# Mutations in a Minibinder Against a K Homology Domain

The target is a K Homology domain-containing protein from Bilateria.

Target sequence: MEPIKVQSEGGLNVTLTIRLLMHGKEVGSIIGKKGETVKKMREDSGARINISEGNCPERIVTITGPTDAIFKAFAMIAYKFEEDIINSMSNSPATSKPPVTLRLVVPASQCGSLIGKGGSKIKEMRESTGAQVQVAGDMLPNSTERAVTISGAPEAIIQCVKQICVVMLEPVLHRVSNVSPAGTLVT

Starting minibinder sequence: SRREELFRELRRLINRLRRKWGRRDPAKFRRMLRMYRDAVRKFRNGEVSEEEAERLANFFYFALDQQ

The predicted pose of the binder on its target:
Amino acid sequence: MEPIKVQSEGGLNVTLTIRLLMHGKEVGSIIGKKGETVKKMREDSGARINISEGNCPERIVTITGPTDAIFKAFAMIAYKFEEDIINSMSNSPATSKPPVTLRLVVPASQCGSLIGKGGSKIKEMRESTGAQVQVAGDMLPNSTERAVTISGAPEAIIQCVKQICVVMLEPVLHRVSNVSPAGTLVT
Amino acid sequence: SRREELFRELRRLINRLRRKWGRRDPAKFRRMLRMYRDAVRKFRNGEVSEEEAERLANFFYFALDQQ
């Protein structure tokens, strides 16, 4: 199932936004020397990528664009983190590679939908993707948002993010038919 | 030294960021200026690593290339 994204961009265009939470070292890896890595990610994916300014120890990376573009950008980030893990390991064939871990930032009001009644939705996500998925119990400092931590092989993480996006868009997709044709998403 | 070179580069970058963002998005520029000023203060106190300075420079290059 491909996530279907709904967004108001003056018509029927569908744009998705994914917000990631990263430590300074992770942000540095995504940016690369003189910004060359993130520039290539933007160019190859077609997504917009923004990185928050400020001295916070953890930063927000926002990926915006059409469905295919944002998942391609997210995949590039997941594989970059895998590459970083491999590069940080000695060349020891006996050492198991740690999983890739990525964190989403999700409004607390939507976290219930990700968990589901009795944890049924998040359990389905874990089982179908093979990813480890956890929704933080507390909001982020000075925020109304919670971290959603996803760990596994890059492919599992990518599938999991796609399912999370579908869950978060379900209420919006359900109401698309109620939107005027003039400037909001219909269909 | 390499640290001194990085901080000269950061000065050039923040001046370029002022020209690009200072009028267009003053709040964005003020946040970056705070990052720069904090880094300069830490450099004077010997509290900044080469890696931290390098990461900041790379972020300033990203901010110059946006949009």
């Amino acid at each position: 199932m491909e996530p279907i994204k709904v967004q108001s961009e003056g018509g029927l265009n569908v744009t998705l936004t994914i917000r990631l939470l990263m430590h300074g070292k992770e942000v540095g890896s995504i940016i690369g020397k003189k910004g060359e890595t993130v520039k290539k990610m933007r160019e190859d994916s077609g997504a917009r990528i923004n990185i928050s300014e400020g001295n916070c120890p953890e930063r927000i990376v926002t990926i915006t664009g059409p469905t295919d573009a944002i998942f391609k950008a997210f995949a590039m980030i997941a594989y970059k983190f895998e590459e970083d893990i491999i590069n940080s390991m000695s060349n020891s064939p006996a050492t198991s590679k740690p999983p890739v871990t990525l964190r989403l930032v999700v409004p607390a009001s939507q976290c219930g939908s990700l968990i589901g009644k009795g944890g049924s939705k998040i359990k389905e996500m874990r089982e179908s993707t093979g990813a480890q998925v956890q929704v933080a119990g507390d909001m982020l400092p000075n925020s109304t948002e919670r971290a959603v931590t996803i760990s596994g092989a890059p492919e599992a993480i990518i599938q999991c993010v796609k399912q999370i996006c579908v869950v978060m868009l379900e209420p919006v997709l359900h109401r698309v038919s109620n939107v005027s044709p003039a400037g909001t998403l219909v269909t | 030294s390499r640290r001194e070179e990085l901080f000269r580069e950061l000065r050039r970058l923040i001046n370029r960021l002022r020209r690009k963002w200072g009028r267009r998005d003053p709040a964005k520029f003020r946040r970056m200026l705070r990052m720069y000023r904090d880094a300069v203060r830490k450099f004077r106190n010997g509290e900044v690593s080469e890696e931290e300075a390098e990461r900041l420079a790379n972020f300033f290059y990203f901010a110059l290339d946006q949009q």

The structures below are modelled, and every effect on binding is a computed estimate rather than a laboratory measurement.

## E9D + K28F + F59L

The first mutant changes three binder residues. E9, on helix 1, makes only slight contact with target K34. K28, on helix 2, lies against target E53 and forms a salt bridge with it. F59, on helix 3, covers target I31, I51 and E53. With E9D + K28F + F59L in place, the binder appears to underperform the running best by a large predicted margin. The model finds no dependable placement for the new side chains. K28F removes a positive charge facing an acid, which may contribute, but the three mutations cannot be separated here. The starting design remains the running best.

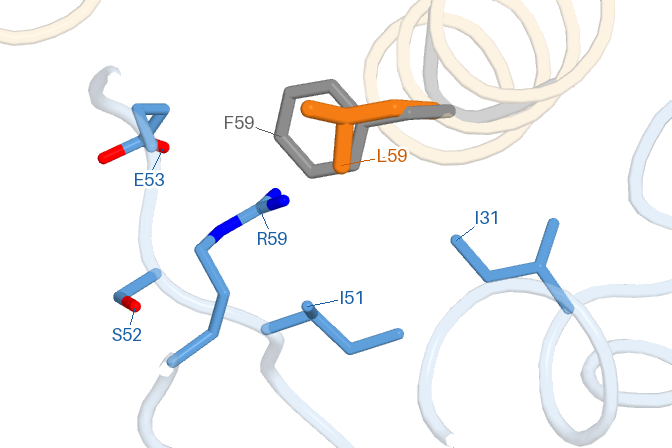
Close-up of F59L laid onto the earlier design's pose, with the old side chain in gray, the new one in orange and target residues I31, I51, S52, E53 and R59 in blue. In every panel, a dashed line is a polar contact in that particular model; only those that persist from model to model count as bonds in the text.

## R31Q + M35L + F59V

Helix 2 supplies two of these positions: R31 contacts target E53 and pairs with its charge, while M35 rests against E53 and G54. F59 is again the helix 3 residue against I31, I51 and E53. The target bound by the R31Q + M35L + F59V variant is predicted to associate far less readily than with the running best. The new contacts cannot be read with confidence. Glutamine is uncharged and cannot keep the salt bridge to E53, a plausible part of the loss, though the mutations are not isolated. None is carried forward.

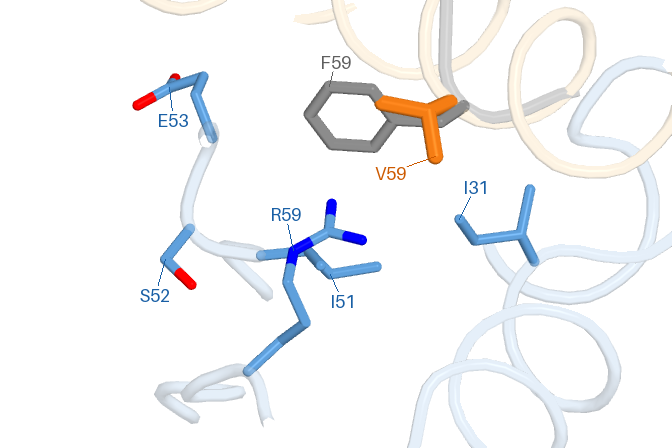
Close-up of F59V laid onto the earlier design's pose, with target residues I31, I51, S52, E53 and R59.

## L33E

L33 sits on helix 2 but has no steady contact with the target. The mutation replaces a nonpolar side chain with an acidic one. Assessed with L33E, the binder is expected to perform like the running best. E33 has no steady target contact either, so the likely reason is simply that the interface does not depend on this side chain. The running best keeps L33.

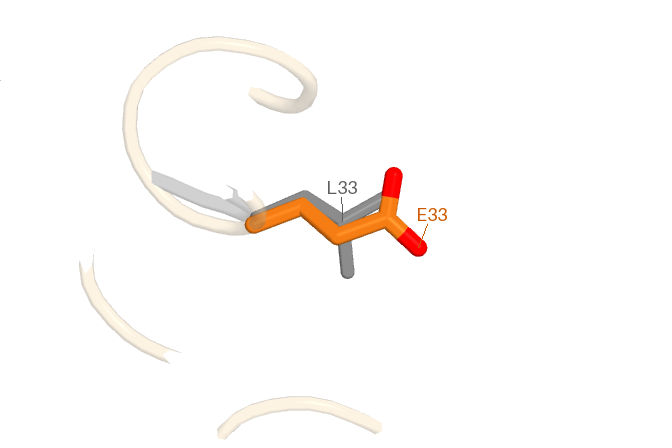
Close-up of L33E, where no target residue is close enough to be drawn.

## Q66S

Q66 lies in the loop after helix 3 and hydrogen-bonds to target N50. Serine is also polar, but shorter. With Q66S, the hold of the binder on the target is predicted to loosen, plainly but not drastically. S66 hydrogen-bonds to target R42 instead of N50, and the binder's F62 gains contact with R42. One hydrogen bond has replaced another, so these contacts do not explain the decline. The running best keeps Q66.

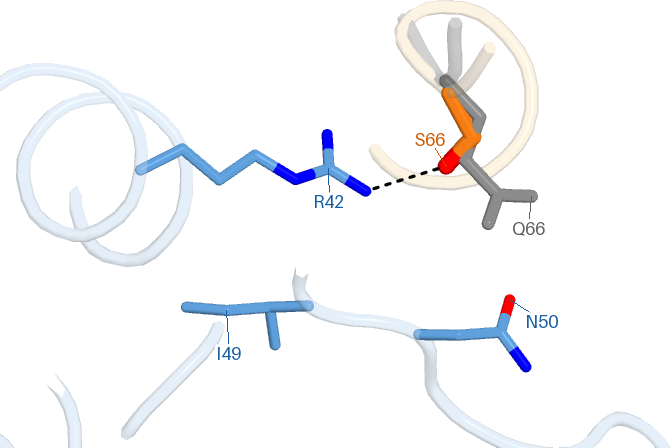
Close-up of Q66S, with target residues R42, I49 and N50.

## F59Q

Here F59 changes alone. Its aromatic ring lies against target I31, I51 and E53, and glutamine offers a polar, non-aromatic side chain in its place. The computed verdict on F59Q is sharply reduced binding. No reliable arrangement of Q59 emerges from the model. The probable cause is the loss of nonpolar surface against the two isoleucines. This single mutation is enough for a large predicted loss, and F59 stays.

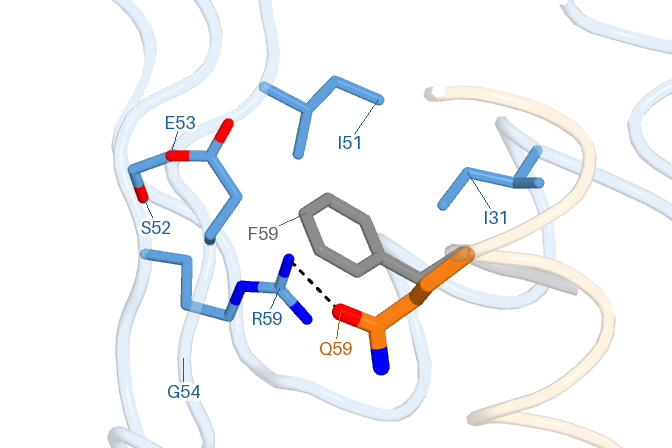
Close-up of F59Q, with target residues I31, I51, S52, E53, G54 and R59.

## M32I + Y61F + Q66M

M32, on helix 2, touches target E53. Y61, on helix 3, rests against target K34, and Q66 hydrogen-bonds to N50. With M32I + Y61F + Q66M in place, the binder appears to underperform the running best, and the predicted gap is large. The interface is not modelled confidently enough to list new contacts. Methionine cannot reproduce glutamine's side-chain hydrogen bond, but nothing here shows whether that matters more than the other two changes. All three original residues stay.

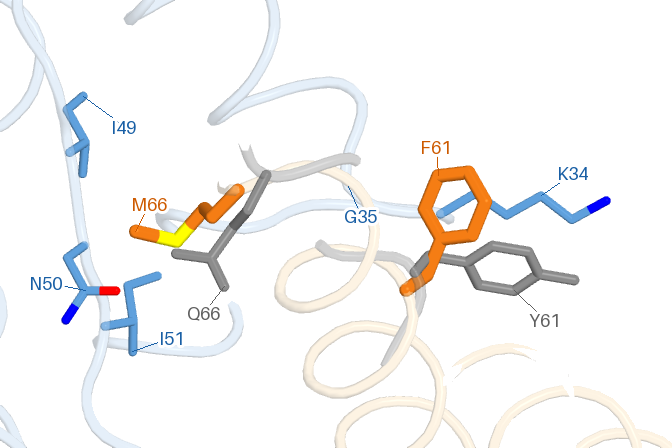
Close-up of Q66M and Y61F laid onto the earlier design's pose, with target residues K34, G35, I49, N50 and I51.

## R31N + R34D + F59N

R31 forms the salt bridge to target E53 described above. R34, also on helix 2, only grazes target N55, and F59 covers I31, I51 and E53. The target bound by the R31N + R34D + F59N variant is predicted to associate much less readily than with the running best. Its binding arrangement is left unresolved. The mutant loses both a positive charge facing E53 and an aromatic ring facing isoleucines, either of which could contribute. Their shares, and that of R34D, remain unknown. The running best does not change.

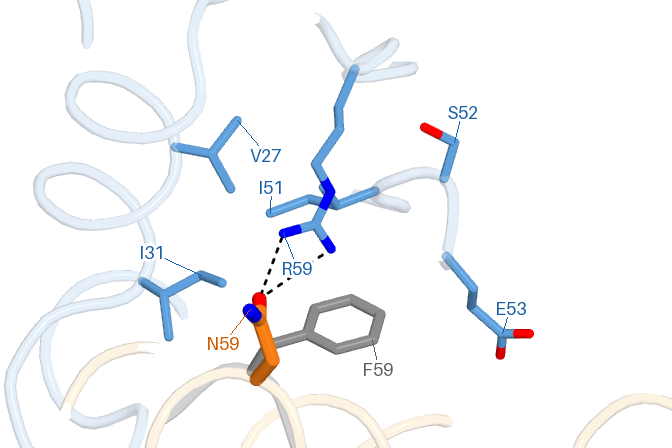
Close-up of F59N, with target residues V27, I31, I51, S52, E53 and R59.

## K28N + R34H + N58Y

K28 pairs with target E53, and R34 has its slight contact with N55. N58, on helix 3, lies against target G32 and K33 while its side chain hydrogen-bonds to the backbone of K34. Assessed with K28N + R34H + N58Y, the binder is expected to fall far short of the running best. The model does not settle on a trustworthy interface. Asparagine at 28 carries no charge to pair with E53, and tyrosine at 58 is much larger than asparagine. Either may be involved, but the combination cannot say which. The mutations are set aside.

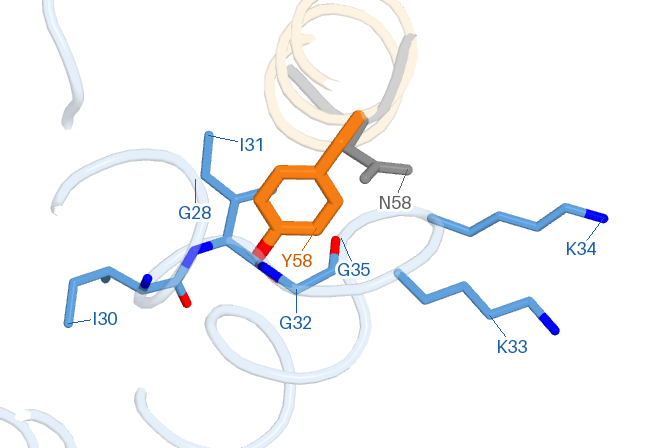
Close-up of N58Y laid onto the earlier design's pose, with target residues G28, I30, I31, G32, K33, K34 and G35.

## R31Y

This mutant tests position 31 alone. R31 contacts target E53 and forms a salt bridge with it; tyrosine is large and aromatic but uncharged. With R31Y, the hold of the binder on the target is predicted to loosen greatly. Contacts for Y31 cannot be assigned with confidence. The likely reason is the missing positive charge opposite E53, which the aromatic ring does not replace. R31 remains in the running best.

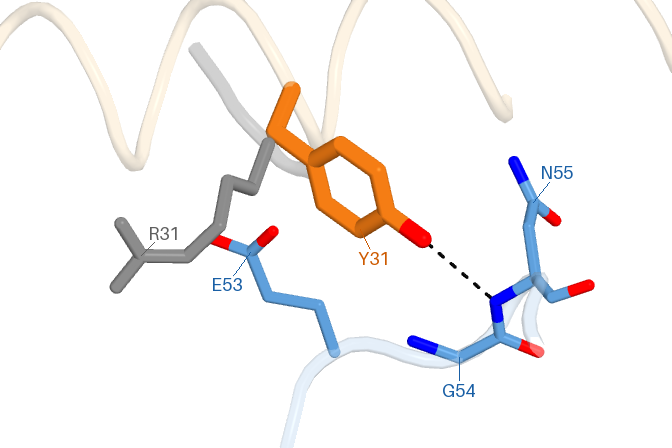
Close-up of R31Y, with target residues E53, G54 and N55.

## N58Q

N58 touches target G32 and K33 and hydrogen-bonds to the backbone of K34. Glutamine carries the same amide group on a longer side chain. The computed verdict on N58Q is strongly reduced binding. No firm position for Q58 is available. Because the chemistry is so similar, the added length is the plausible culprit, suggesting that this place tolerates little extra size. The running best retains N58.

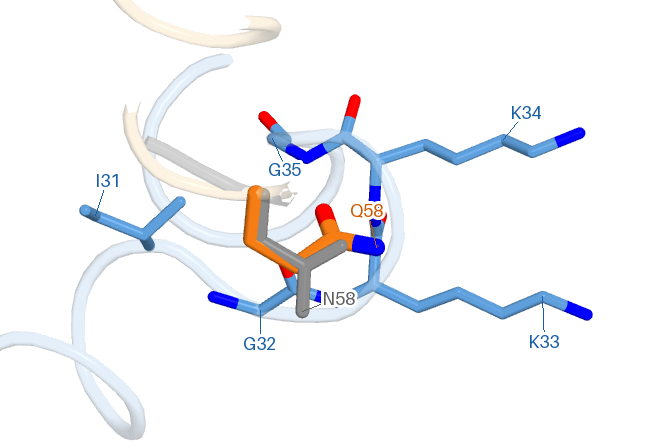
Close-up of N58Q laid onto the earlier design's pose, with target residues I31, G32, K33, K34 and G35.

## K28Y

K28 lies against target E53 and is joined to it by a salt bridge. The mutation exchanges its charged chain for an aromatic ring with a hydroxyl group. With K28Y in place, the binder appears to underperform the running best, again by a large predicted margin. The placement of Y28 is too uncertain to interpret. An uncharged ring cannot form the salt bridge to E53, which probably accounts for at least part of the loss. K28 stays.

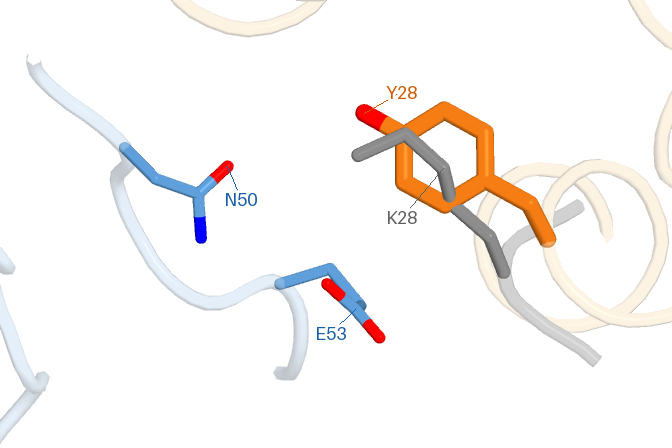
Close-up of K28Y, with target residues N50 and E53.

## K28F

The same lysine, with the same contact and salt bridge to target E53, now becomes phenylalanine, an aromatic residue without a hydroxyl group. The target bound by the K28F variant is predicted to associate far less readily than with the running best. Once more, the model gives no secure contacts for the new residue. The result fits a need for positive charge opposite E53. It also shows that K28F alone is enough for a large predicted loss, without the companions it had in the first mutant. K28 is kept.

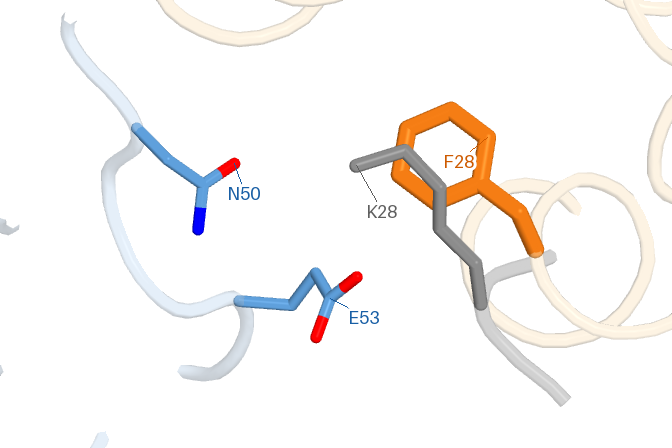
Close-up of K28F, with target residues N50 and E53.

## R34A + M35R + F62A

R34 makes slight contact with target N55, and M35 rests against E53 and G54. F62, on helix 3, covers target V38, N50 and I51. Assessed with R34A + M35R + F62A, the binder is expected to outperform the running best by a clear margin. A34 has no steady contact. The R35 side chain hydrogen-bonds to the backbone of E53 and touches N55, although it also sits near the like-charged R59. A62 touches I31, and its backbone hydrogen-bonds to R42. Elsewhere, K28 gains a hydrogen bond to N50, F59 reaches S52, and D65 reaches K39. These added contacts plausibly outweigh the lost phenylalanine surface, but the gain belongs to the set. All three mutations enter the running best.

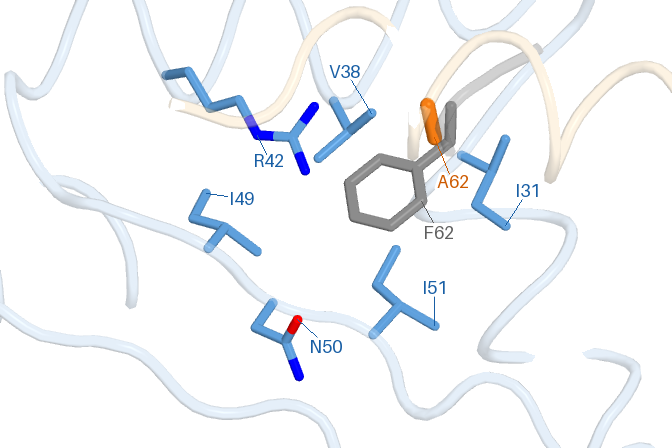
Close-up of F62A, with target residues I31, V38, R42, I49, N50 and I51.

## Q66L

In the updated running best, Q66 both touches and hydrogen-bonds to target N50. Leucine gives up that polar side chain for a nonpolar one. With Q66L, the hold of the binder on the target is predicted to tighten clearly. L66 lies against R42, R48 and N50, and the backbone of neighboring Q67 hydrogen-bonds to R48. The broader contact probably compensates for the lost side-chain hydrogen bond. Q66L joins R34A, M35R and F62A in the running best.

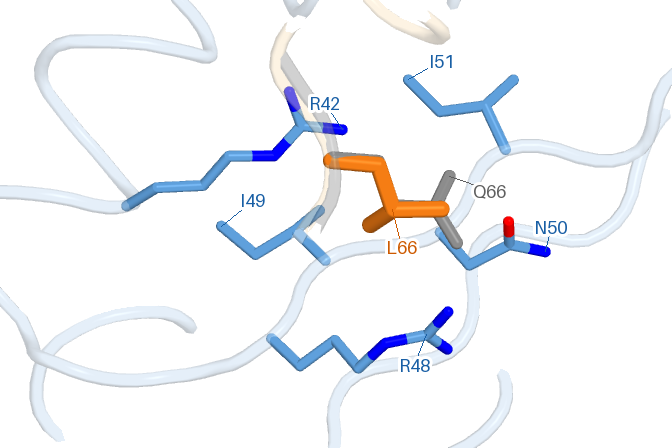
Close-up of Q66L, with target residues R42, R48, I49, N50 and I51.

## N58H

In this background N58 touches target K33 and still hydrogen-bonds to the backbone of K34. Histidine brings a bulkier, aromatic ring. The computed verdict on N58H is greatly reduced binding. H58 has no well-defined contacts in the model. Its larger size is a reasonable explanation, consistent with the result for N58Q. N58 remains.

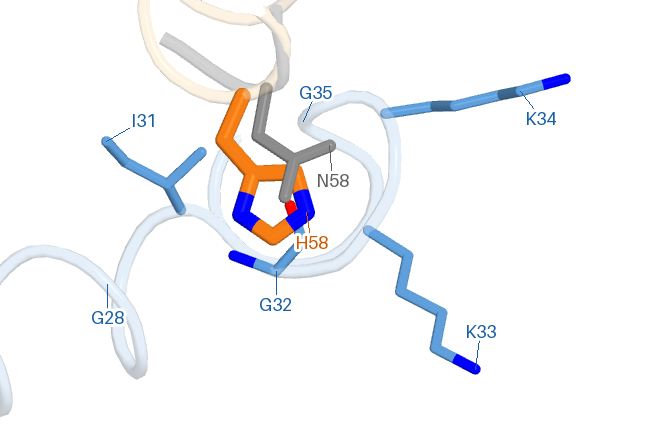
Close-up of N58H laid onto the earlier design's pose, with target residues G28, I31, G32, K33, K34 and G35.

## E9Y + N58T + Q67E

E9 has only slight contact with target K34. N58 touches K33 and hydrogen-bonds to the backbone of K34, while the backbone of Q67 hydrogen-bonds to R48. With E9Y + N58T + Q67E in place, the binder appears to underperform the running best by a wide predicted margin. The new interface cannot be described reliably. Threonine lacks asparagine's amide group, a possible factor, but the three mutations are not isolated. None is retained.

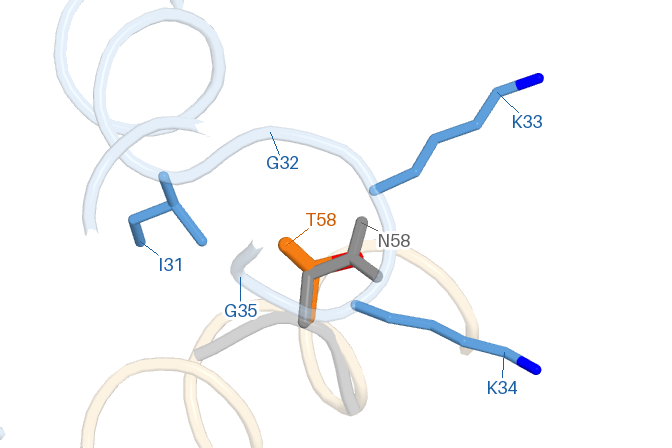
Close-up of N58T laid onto the earlier design's pose, with target residues I31, G32, K33, K34 and G35.

## The overall best design

The overall best carries R34A, M35R, F62A and Q66L, and is predicted to bind far better than the starting design.

Final minibinder sequence: SRREELFRELRRLINRLRRKWGRRDPAKFRRMLARYRDAVRKFRNGEVSEEEAERLANFFYAALDLQ

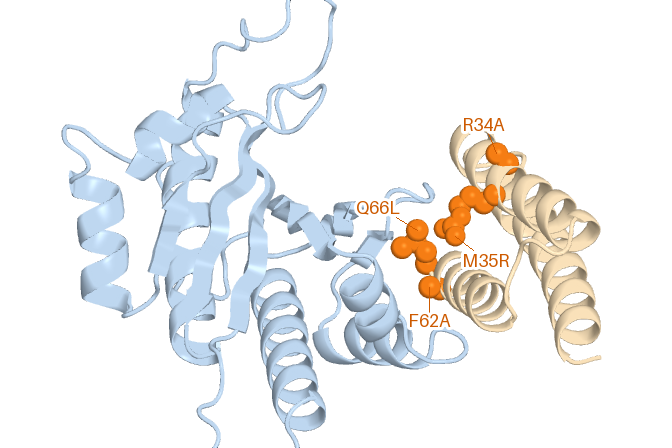
The whole final complex, with the target in pale blue, the binder in pale orange and the side chains that differ from the start as orange spheres.

## What this target wants from a binder

The predictions favor positive charge opposite target E53. K28 and R31 both supply it, and the uncharged aromatic replacements tested alone at these positions are computed to cost a great deal. Position 59 favors a nonpolar aromatic side chain against I31 and I51: glutamine alone fares badly there, while leucine, valine and asparagine were tried only in company.

Position 58 favors asparagine, which reaches the backbone of K34. Glutamine and histidine each bring a large predicted loss, so extra size is best avoided; tyrosine and threonine were not tested alone.

At position 66, leucine is favored over glutamine, and glutamine over serine, though the two comparisons come from different backgrounds. Methionine remains unresolved. A small residue at 62 and arginine at 35 belong to a successful set, but their separate merits, and that of alanine at 34, are unknown. D65 also suits the basic patch, forming salt bridges with K39 and R42 in the final model.

Two points call for caution. Binder R24 lies near target R48, and binder R35 near target R59, so further positive charge beside these arginines looks unwise. Position 33, by contrast, makes no steady contact and appears to tolerate either leucine or glutamate.